# Side-chain substitutions in a minibinder for a GntR-type protein

Our target was a bacterial HTH gntR-type domain-containing protein, with this sequence: MYAQIMEQVIAKVMAGTWKAGAPLPSIRELAAGSRVSVITVKRAYLELERAGVIVTRQGKGSFVAETLDATQTLAAQEFQSQLAGLLEAARKLGLDGRQIIERVEQALSSDPGMSKPMNPDRRKPE

Our starting point was a 66-residue minibinder: PSPEENFADEMRISLYVFEAMARYVARAIRKALGGGEEEREAARKIFRKLLFFARFIERKVREFLQ

Backbone model:
Amino acid sequence: MYAQIMEQVIAKVMAGTWKAGAPLPSIRELAAGSRVSVITVKRAYLELERAGVIVTRQGKGSFVAETLDATQTLAAQEFQSQLAGLLEAARKLGLDGRQIIERVEQALSSDPGMSKPMNPDRRKPE
Amino acid sequence: PSPEENFADEMRISLYVFEAMARYVARAIRKALGGGEEEREAARKIFRKLLFFARFIERKVREFLQ
């Protein structure tokens, strides 16, 4: 029963009917509209939240998770476009892959907004 | 439930969701095979959502195994 509710939500998210960040119906509204118990919808929303499809904002309801966002898709596309441009410029300069990596590392070290992640491979002597 | 049991249950749910999304991708691809560029672009957008969700799952596994 609650799995069918989960699949209905997934379908709307995948089709783009509900965009990332969009509010979902309240548990009571969906229960009434789908003619299922409030308990069934609450379980479906809980499982979708555990899976990362939706997020709950206390006092504000449930929303489609930003991870499936068309905006994140556009940001990812822009990042890939910028990366392609970087590689093309590097090719024109005759840089090889090691040199490209060194320049990126220098740029990251110079950017205070880009904190270094803890890299397990760098922590271990190989 | 233990943290390990909690994580295993979370992964089971995430994989169920992934499978449901994959069925949508299969439908979009079938429609794209019989259609034009608009249908192909729609299928690509739907497939990207599946890939973003797969990355979300991968991050959860990496964080748990740290």

Let's look first at the site. All structures and binding effects here were computed, and none was measured. The target offered a hydrophobic patch around Ile10, Met14, Ala51 and Val53, flanked by the charged Glu7 and Arg50. The binder laid its first helix across that patch, while its second helix reached target Met14, the region around Gly52, and the loop carrying Thr67 and Leu68. Each mutant was made from the best design so far, which I'll call the incumbent, and compared with it.

## Glutamate 10 to tyrosine, arginine 48 to tryptophan

Here's what changing glutamate 10 to tyrosine and arginine 48 to tryptophan did to this binder: it sharply lowered predicted affinity. Glu10 had only grazed target Arg50, and Arg48 had no steady partner, yet the mutant could not be placed reliably on the target. Those sparse contacts don't explain the loss.

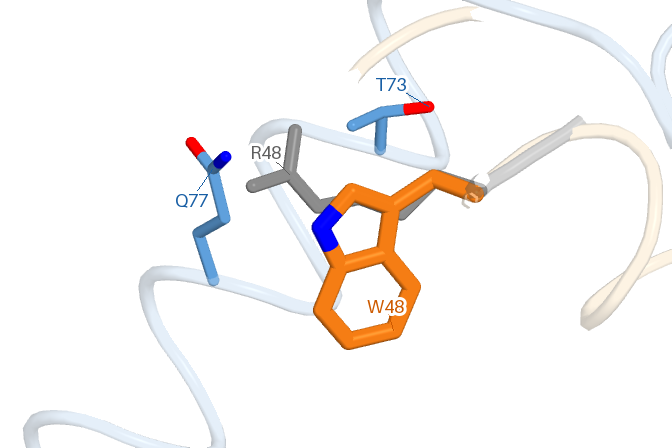
Arginine 48 to tryptophan near target Thr73 and Gln77, overlaid on the incumbent's pose, with the old side chain gray, the new one orange and target residues blue. Dashes in these pictures mark polar contacts in a single prediction; the text counts only contacts that most of the models share.

## Arginine 48 to asparagine, lysine 49 to tryptophan

Arginine 48 to asparagine and lysine 49 to tryptophan, applied together, yielded a much looser predicted binder. Lys49 had rested against target Met14 and hydrogen-bonded to the backbone of Val13 and Met14. The mutant had no dependable binding mode. A rigid indole probably could not mimic lysine's flexible, charged tip, though either substitution may have contributed.

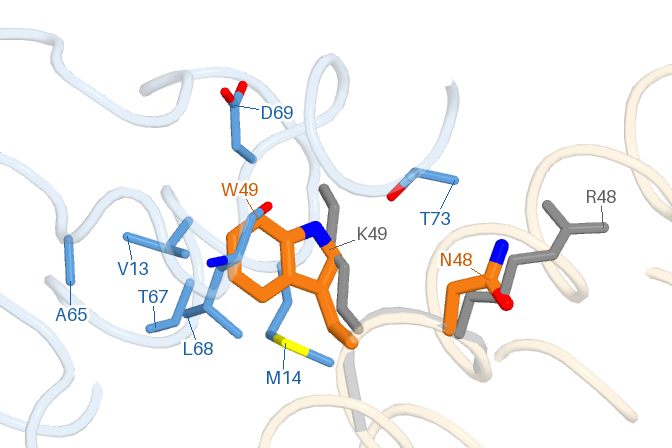
Lysine 49 to tryptophan and arginine 48 to asparagine, overlaid on the incumbent's pose near target Val13, Met14 and Leu68.

## Methionine 21 to phenylalanine, phenylalanine 53 to leucine

After methionine 21 went to phenylalanine and phenylalanine 53 to leucine, the computed affinity was far lower. Met21 had touched target Met14, and Phe53 had touched target Ala51 and Leu68. Both replacements were still hydrophobic, yet no convincing complex emerged, which suggests that shape mattered at one or both positions.

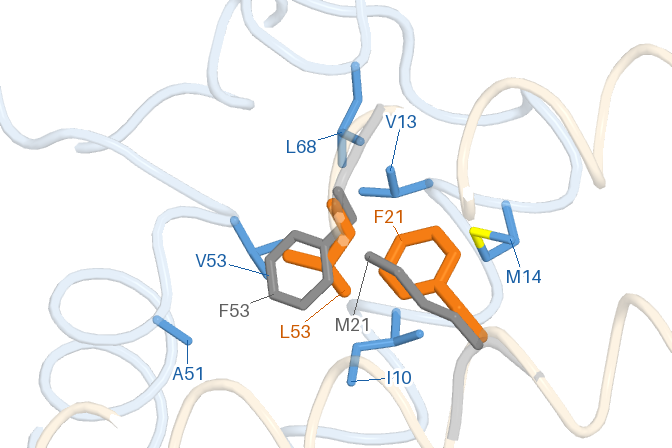
Methionine 21 to phenylalanine and phenylalanine 53 to leucine, superimposed on the incumbent's pose beside target Met14, Ala51 and Leu68.

## Lysine 49 to asparagine, phenylalanine 53 to tryptophan

The verdict on lysine 49 to asparagine with phenylalanine 53 to tryptophan was reduced predicted binding. The mutant's position on the target was uncertain. Asparagine may have been too short to reach the backbone of target Val13 and Met14, or tryptophan too large for the space beside target Ala51 and Leu68.

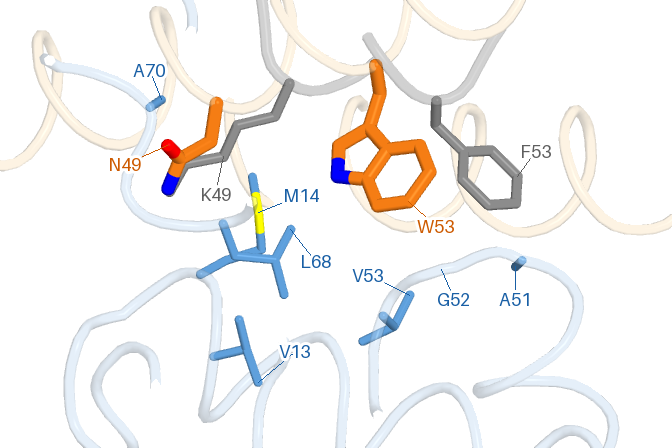
Lysine 49 to asparagine and phenylalanine 53 to tryptophan, with target Val13, Met14, Ala51 and Leu68.

## Tyrosine 24 to arginine, phenylalanine 56 to methionine

Following the substitutions of tyrosine 24 to arginine and phenylalanine 56 to methionine, the modelled complex was less stable. Tyr24 had covered target Ala11 and Met14, while Phe56 had lain against target Gly52 and Thr67. The mutant settled into no clear arrangement, perhaps because flexible chains covered those surfaces less well than flat rings.

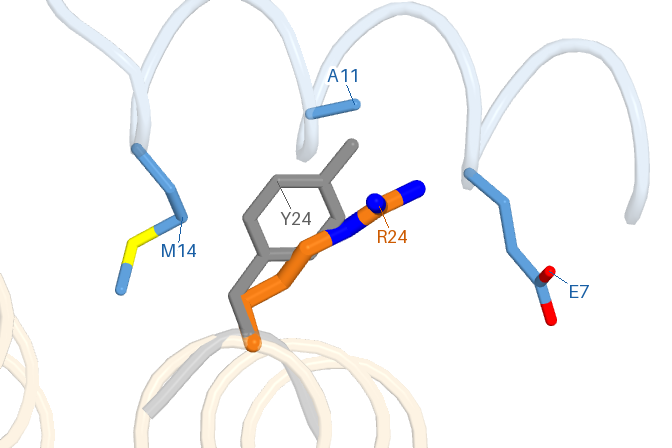
Tyrosine 24 to arginine, overlaid on the incumbent's pose near target Glu7, Ala11 and Met14.

## Methionine 21 to isoleucine, leucine 50 to arginine

Within the binder, changing methionine 21 to isoleucine and leucine 50 to arginine greatly decreased expected affinity. Both original residues had met target Met14, Leu50 only lightly, and the mutant lacked a trustworthy placement. A branched side chain or a new charge could each have disturbed the packing around that methionine.

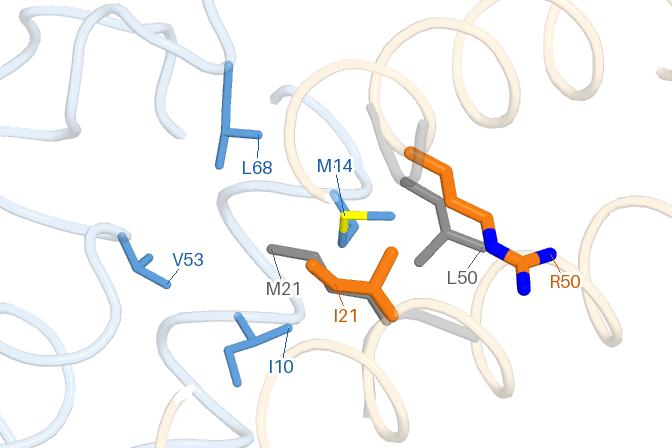
Methionine 21 to isoleucine and leucine 50 to arginine, superimposed on the incumbent's pose near target Ile10, Met14, Val53 and Leu68.

## Asparagine 6 to glutamate

Here's what asparagine 6 to glutamate did: it left predicted affinity about the same. Both side chains merely brushed target Arg50, so the added negative charge formed no salt bridge with it. The starting design remained the incumbent.

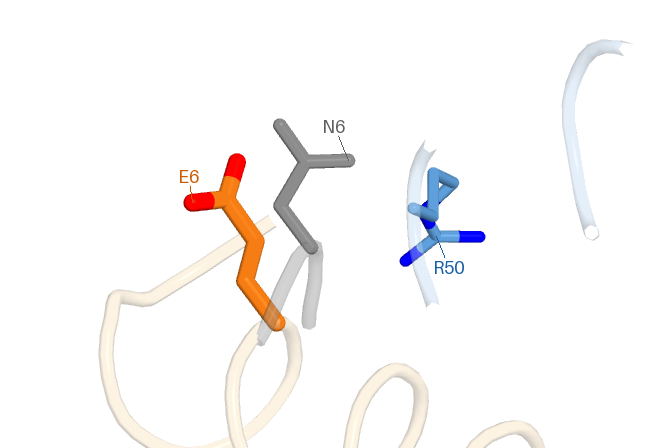
Asparagine 6 to glutamate beside target Arg50.

## Glutamate 10 to aspartate

Glutamate 10 to aspartate yielded a binder predicted to be roughly equivalent to the incumbent. The shorter acid turned a glancing contact with target Arg50 into a salt bridge. That arginine was already paired with binder Asp9 in the incumbent, so a second partner may have had little to add. The substitution was not kept.

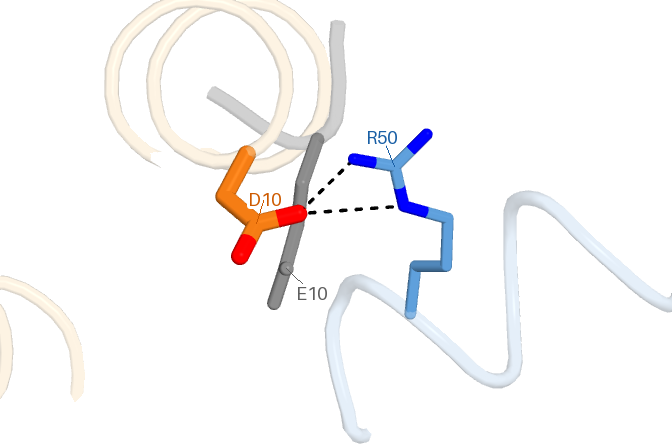
Glutamate 10 to aspartate beside target Arg50.

## Arginine 59 to proline, lysine 60 to aspartate

After arginine 59 went to proline and lysine 60 to aspartate, the predicted affinity was much lower. Arg59 had skimmed target Thr67, and Lys60 had hydrogen-bonded to the backbone of target Arg50. The mutant had no well-defined docking. Proline tends to break helices, and aspartate cannot donate lysine's hydrogen bond, so both were plausible causes.

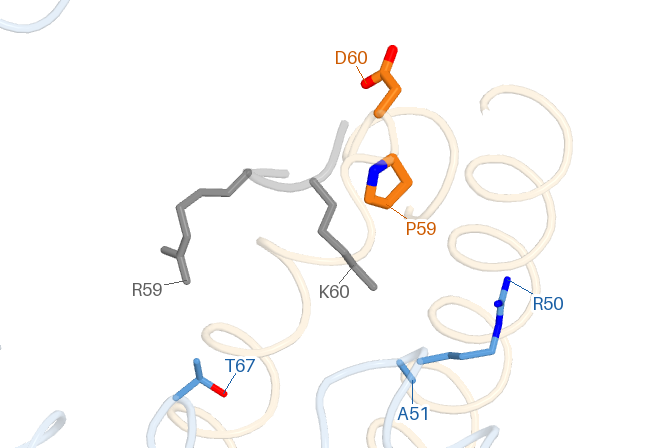
Arginine 59 to proline and lysine 60 to aspartate, overlaid on the incumbent's pose near target Arg50, Ala51 and Thr67.

## Asparagine 6 to alanine, lysine 49 to leucine

The verdict on asparagine 6 to alanine with lysine 49 to leucine was greatly reduced binding in the prediction. No reliable complex remained to inspect. Asn6 had scarcely reached target Arg50, whereas Lys49 had made backbone hydrogen bonds that leucine's side chain cannot. That pointed toward position 49 without isolating it.

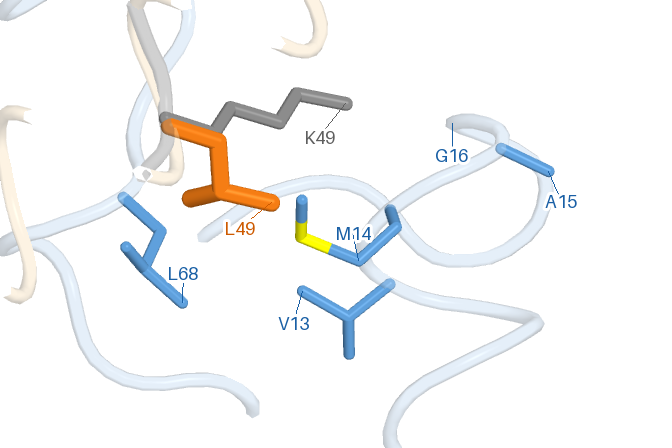
Lysine 49 to leucine, superimposed on the incumbent's pose near target Val13, Met14, Ala15 and Gly16.

## Phenylalanine 53 to glutamine

Following the substitution of phenylalanine 53 to glutamine, the modelled complex was far more stable. The ring had leaned on target Ala51 and Leu68, whereas the glutamine hydrogen-bonded to the backbone of Ala51. Elsewhere, binder Lys45 and Lys49 came to rest against target Ala70, and binder Arg48 bonded to its backbone.

Notice that the effect extended beyond the substituted residue. The slimmer, polar side chain plausibly satisfied a backbone carbonyl while letting the second helix fit better against the target's loop. This mutant became the incumbent.

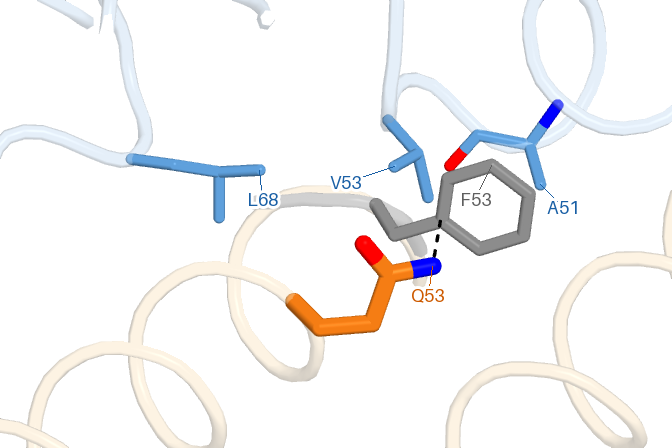
Phenylalanine 53 to glutamine, with target Ala51, Val53 and Leu68.

## Phenylalanine 52 to methionine

Within the new incumbent, changing phenylalanine 52 to methionine decreased predicted affinity. Phe52 had by then been contacting target Leu68, Leu74 and Gln77. Methionine kept both leucines and exchanged Gln77 for Thr73, but binder Lys45, Arg48 and Lys49 lost their newly gained contacts with target Ala70. That indirect loss may have been the real cost, and the incumbent stayed.

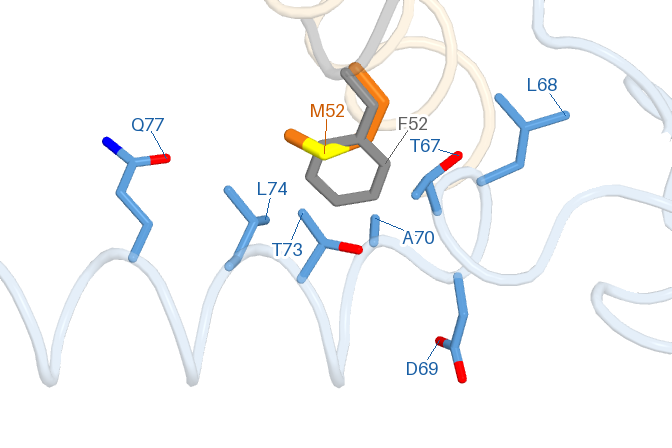
Phenylalanine 52 to methionine among target Leu68, Ala70, Thr73, Leu74 and Gln77.

## Alanine 20 to valine, lysine 45 to glutamine

Here's what alanine 20 to valine and lysine 45 to glutamine did together: they raised computed affinity. Ala20 had touched target Ile10, and the larger valine reached Glu7 as well. Gln45 sat against target Ala70 just as the lysine had. Fuller packing at position 20 is a reasonable explanation, but neither substitution was tested alone. Both were carried forward.

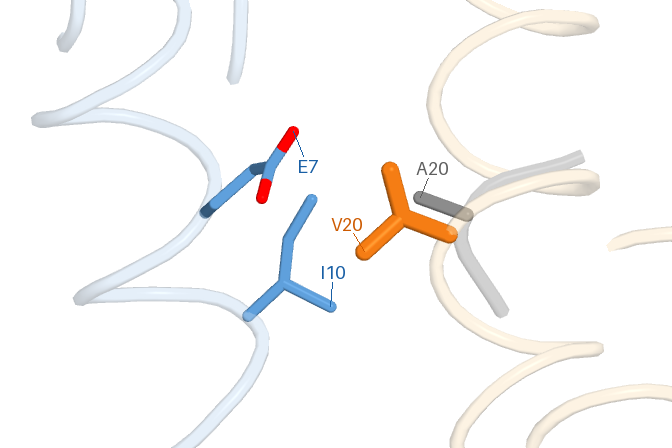
Alanine 20 to valine, with target Glu7 and Ile10.

## Valine 20 to alanine, lysine 49 to methionine

Valine 20 to alanine and lysine 49 to methionine, applied to this incumbent, yielded a looser predicted binder. Alanine gave up the contact with target Glu7. Methionine preserved lysine's packing against target Met14 and Ala70, but lost the hydrogen bonds to the Val13 and Met14 backbone. Binder Met21 gained target Leu68, while binder Arg48 stopped packing against Ala70. Either substitution could have hurt, and neither was kept.

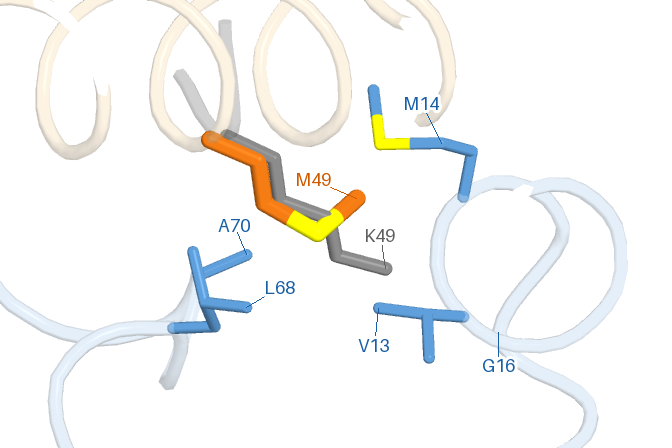
Lysine 49 to methionine near target Val13, Met14 and Ala70.

## Tyrosine 16 to histidine

After tyrosine 16 went to histidine, the expected affinity was far lower. Tyr16 had lain against target Met6 and Glu7 and hydrogen-bonded to the glutamate. Histidine made no lasting contact, presumably because its smaller ring lacked the reach. The second helix felt it too: binder Phe52 traded target Leu74 for Thr67, and binder Arg59 lost a hydrogen bond to target Ser81.

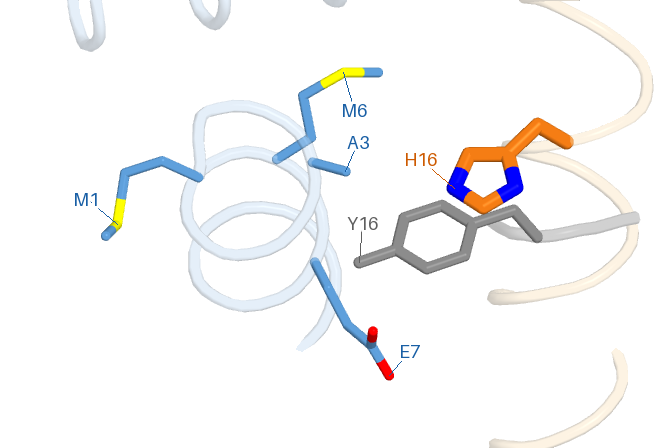
Tyrosine 16 to histidine, with target Met1, Ala3, Met6 and Glu7.

## Lysine 49 to phenylalanine

The verdict on lysine 49 to phenylalanine was severely reduced predicted binding. Lysine had bridged target Met14 and Ala70, and with the ring in its place the binder found no credible seat. Here position 49 changed alone. Target Val13 and Met14 lay near the end of a helix, where exposed carbonyls welcome a positively charged donor. Losing that interaction would fit every replacement we've seen at this position.

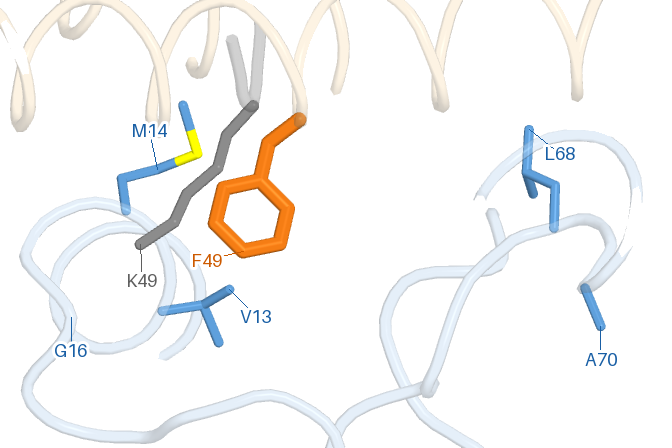
Lysine 49 to phenylalanine near target Val13, Met14, Gly16 and Ala70.

## Isoleucine 46 to alanine, phenylalanine 52 to alanine

Following the substitutions of isoleucine 46 to alanine and phenylalanine 52 to alanine, the modelled complex was more stable. Ile46 had pressed on target Met14, which Ala46 only grazed. Ala52 gave up the ring's packing against target Leu68, Leu74 and Gln77, and just brushed Thr67 and Leu68. Binder Tyr24 gained target Ala15, while binder Arg59 lost its bond to target Ser81.

These contacts, mostly losses, don't readily explain the gain, although less bulk might have eased the overall fit. Both alanines passed into the new incumbent.

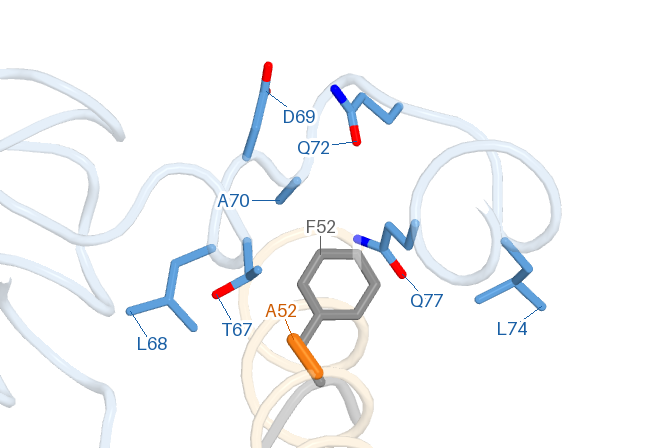
Phenylalanine 52 to alanine among target Thr67, Leu68, Leu74 and Gln77.

## Valine 17 to leucine

Within the binder, changing valine 17 to leucine steeply decreased predicted affinity. Val17 had nestled among target Ile10, Ala51 and Val53, but leucine contacted Met6 instead. Binder Met21 picked up target Ile10, binder Ile13 lost target Arg50, and binder Arg55 lost its packing and salt bridge with target Glu78. One extra carbon was apparently enough to overfill the pocket and shift the interface, so the incumbent stood.

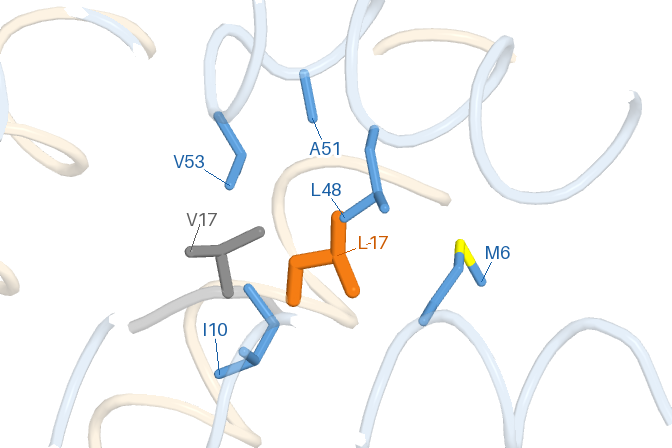
Valine 17 to leucine, with target Met6, Ile10, Leu48, Ala51 and Val53.

## The resulting design and what this target wants

The best design overall had this sequence: PSPEENFADEMRISLYVFEVMARYVARAIRKALGGGEEEREAARQAFRKLLAQARFIERKVREFLQ

It carried phenylalanine 53 to glutamine, alanine 20 to valine, lysine 45 to glutamine, isoleucine 46 to alanine and phenylalanine 52 to alanine. Its predicted binding was far better than the starting design's, and its interface was modelled with confidence.

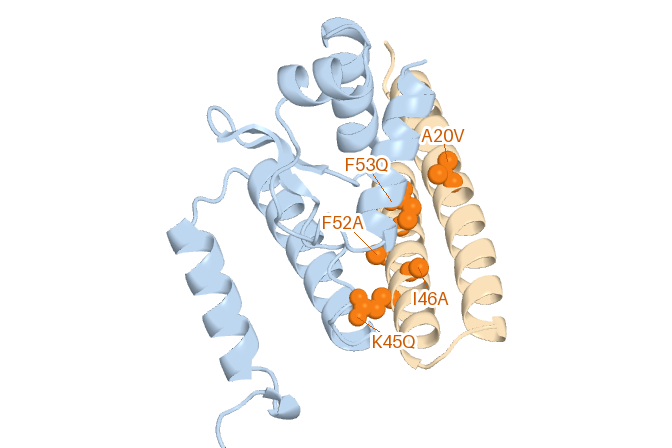
The whole final complex, with the target pale blue, the binder pale orange and the side chains that differ from the start as orange spheres.

So what should you take away? On the binder's first helix, the predictions favored carefully sized side chains: tyrosine at 16 to reach target Met6 and Glu7, and valine at 17 to fit among target Ile10, Ala51 and Val53. Valine at 20 was favored in company with glutamine at 45. Around these, binder Met21 and Tyr24 covered target Met14, while binder Asp9 and Arg23, never varied, paired with target Arg50 and Glu7 respectively.

On the second helix, the predictions favored hydrogen-bond donors facing the target's backbone, above all binder Lys49 toward Val13 and Met14, and binder Gln53 toward Ala51. Binder Arg48 made a similar bond to target Ala70, and binder Arg55 formed a salt bridge with target Glu78. Alanines at 46 and 52 were favored as a pair, whereas methionine at 52 was not.

Adding or shortening an acid near target Arg50 bought little. The clearest things to avoid were histidine at 16, leucine at 17 and replacing the lysine at 49. Above all, the predictions favored a snug fit on the hydrophobic patch and polar partners for the backbone beside it.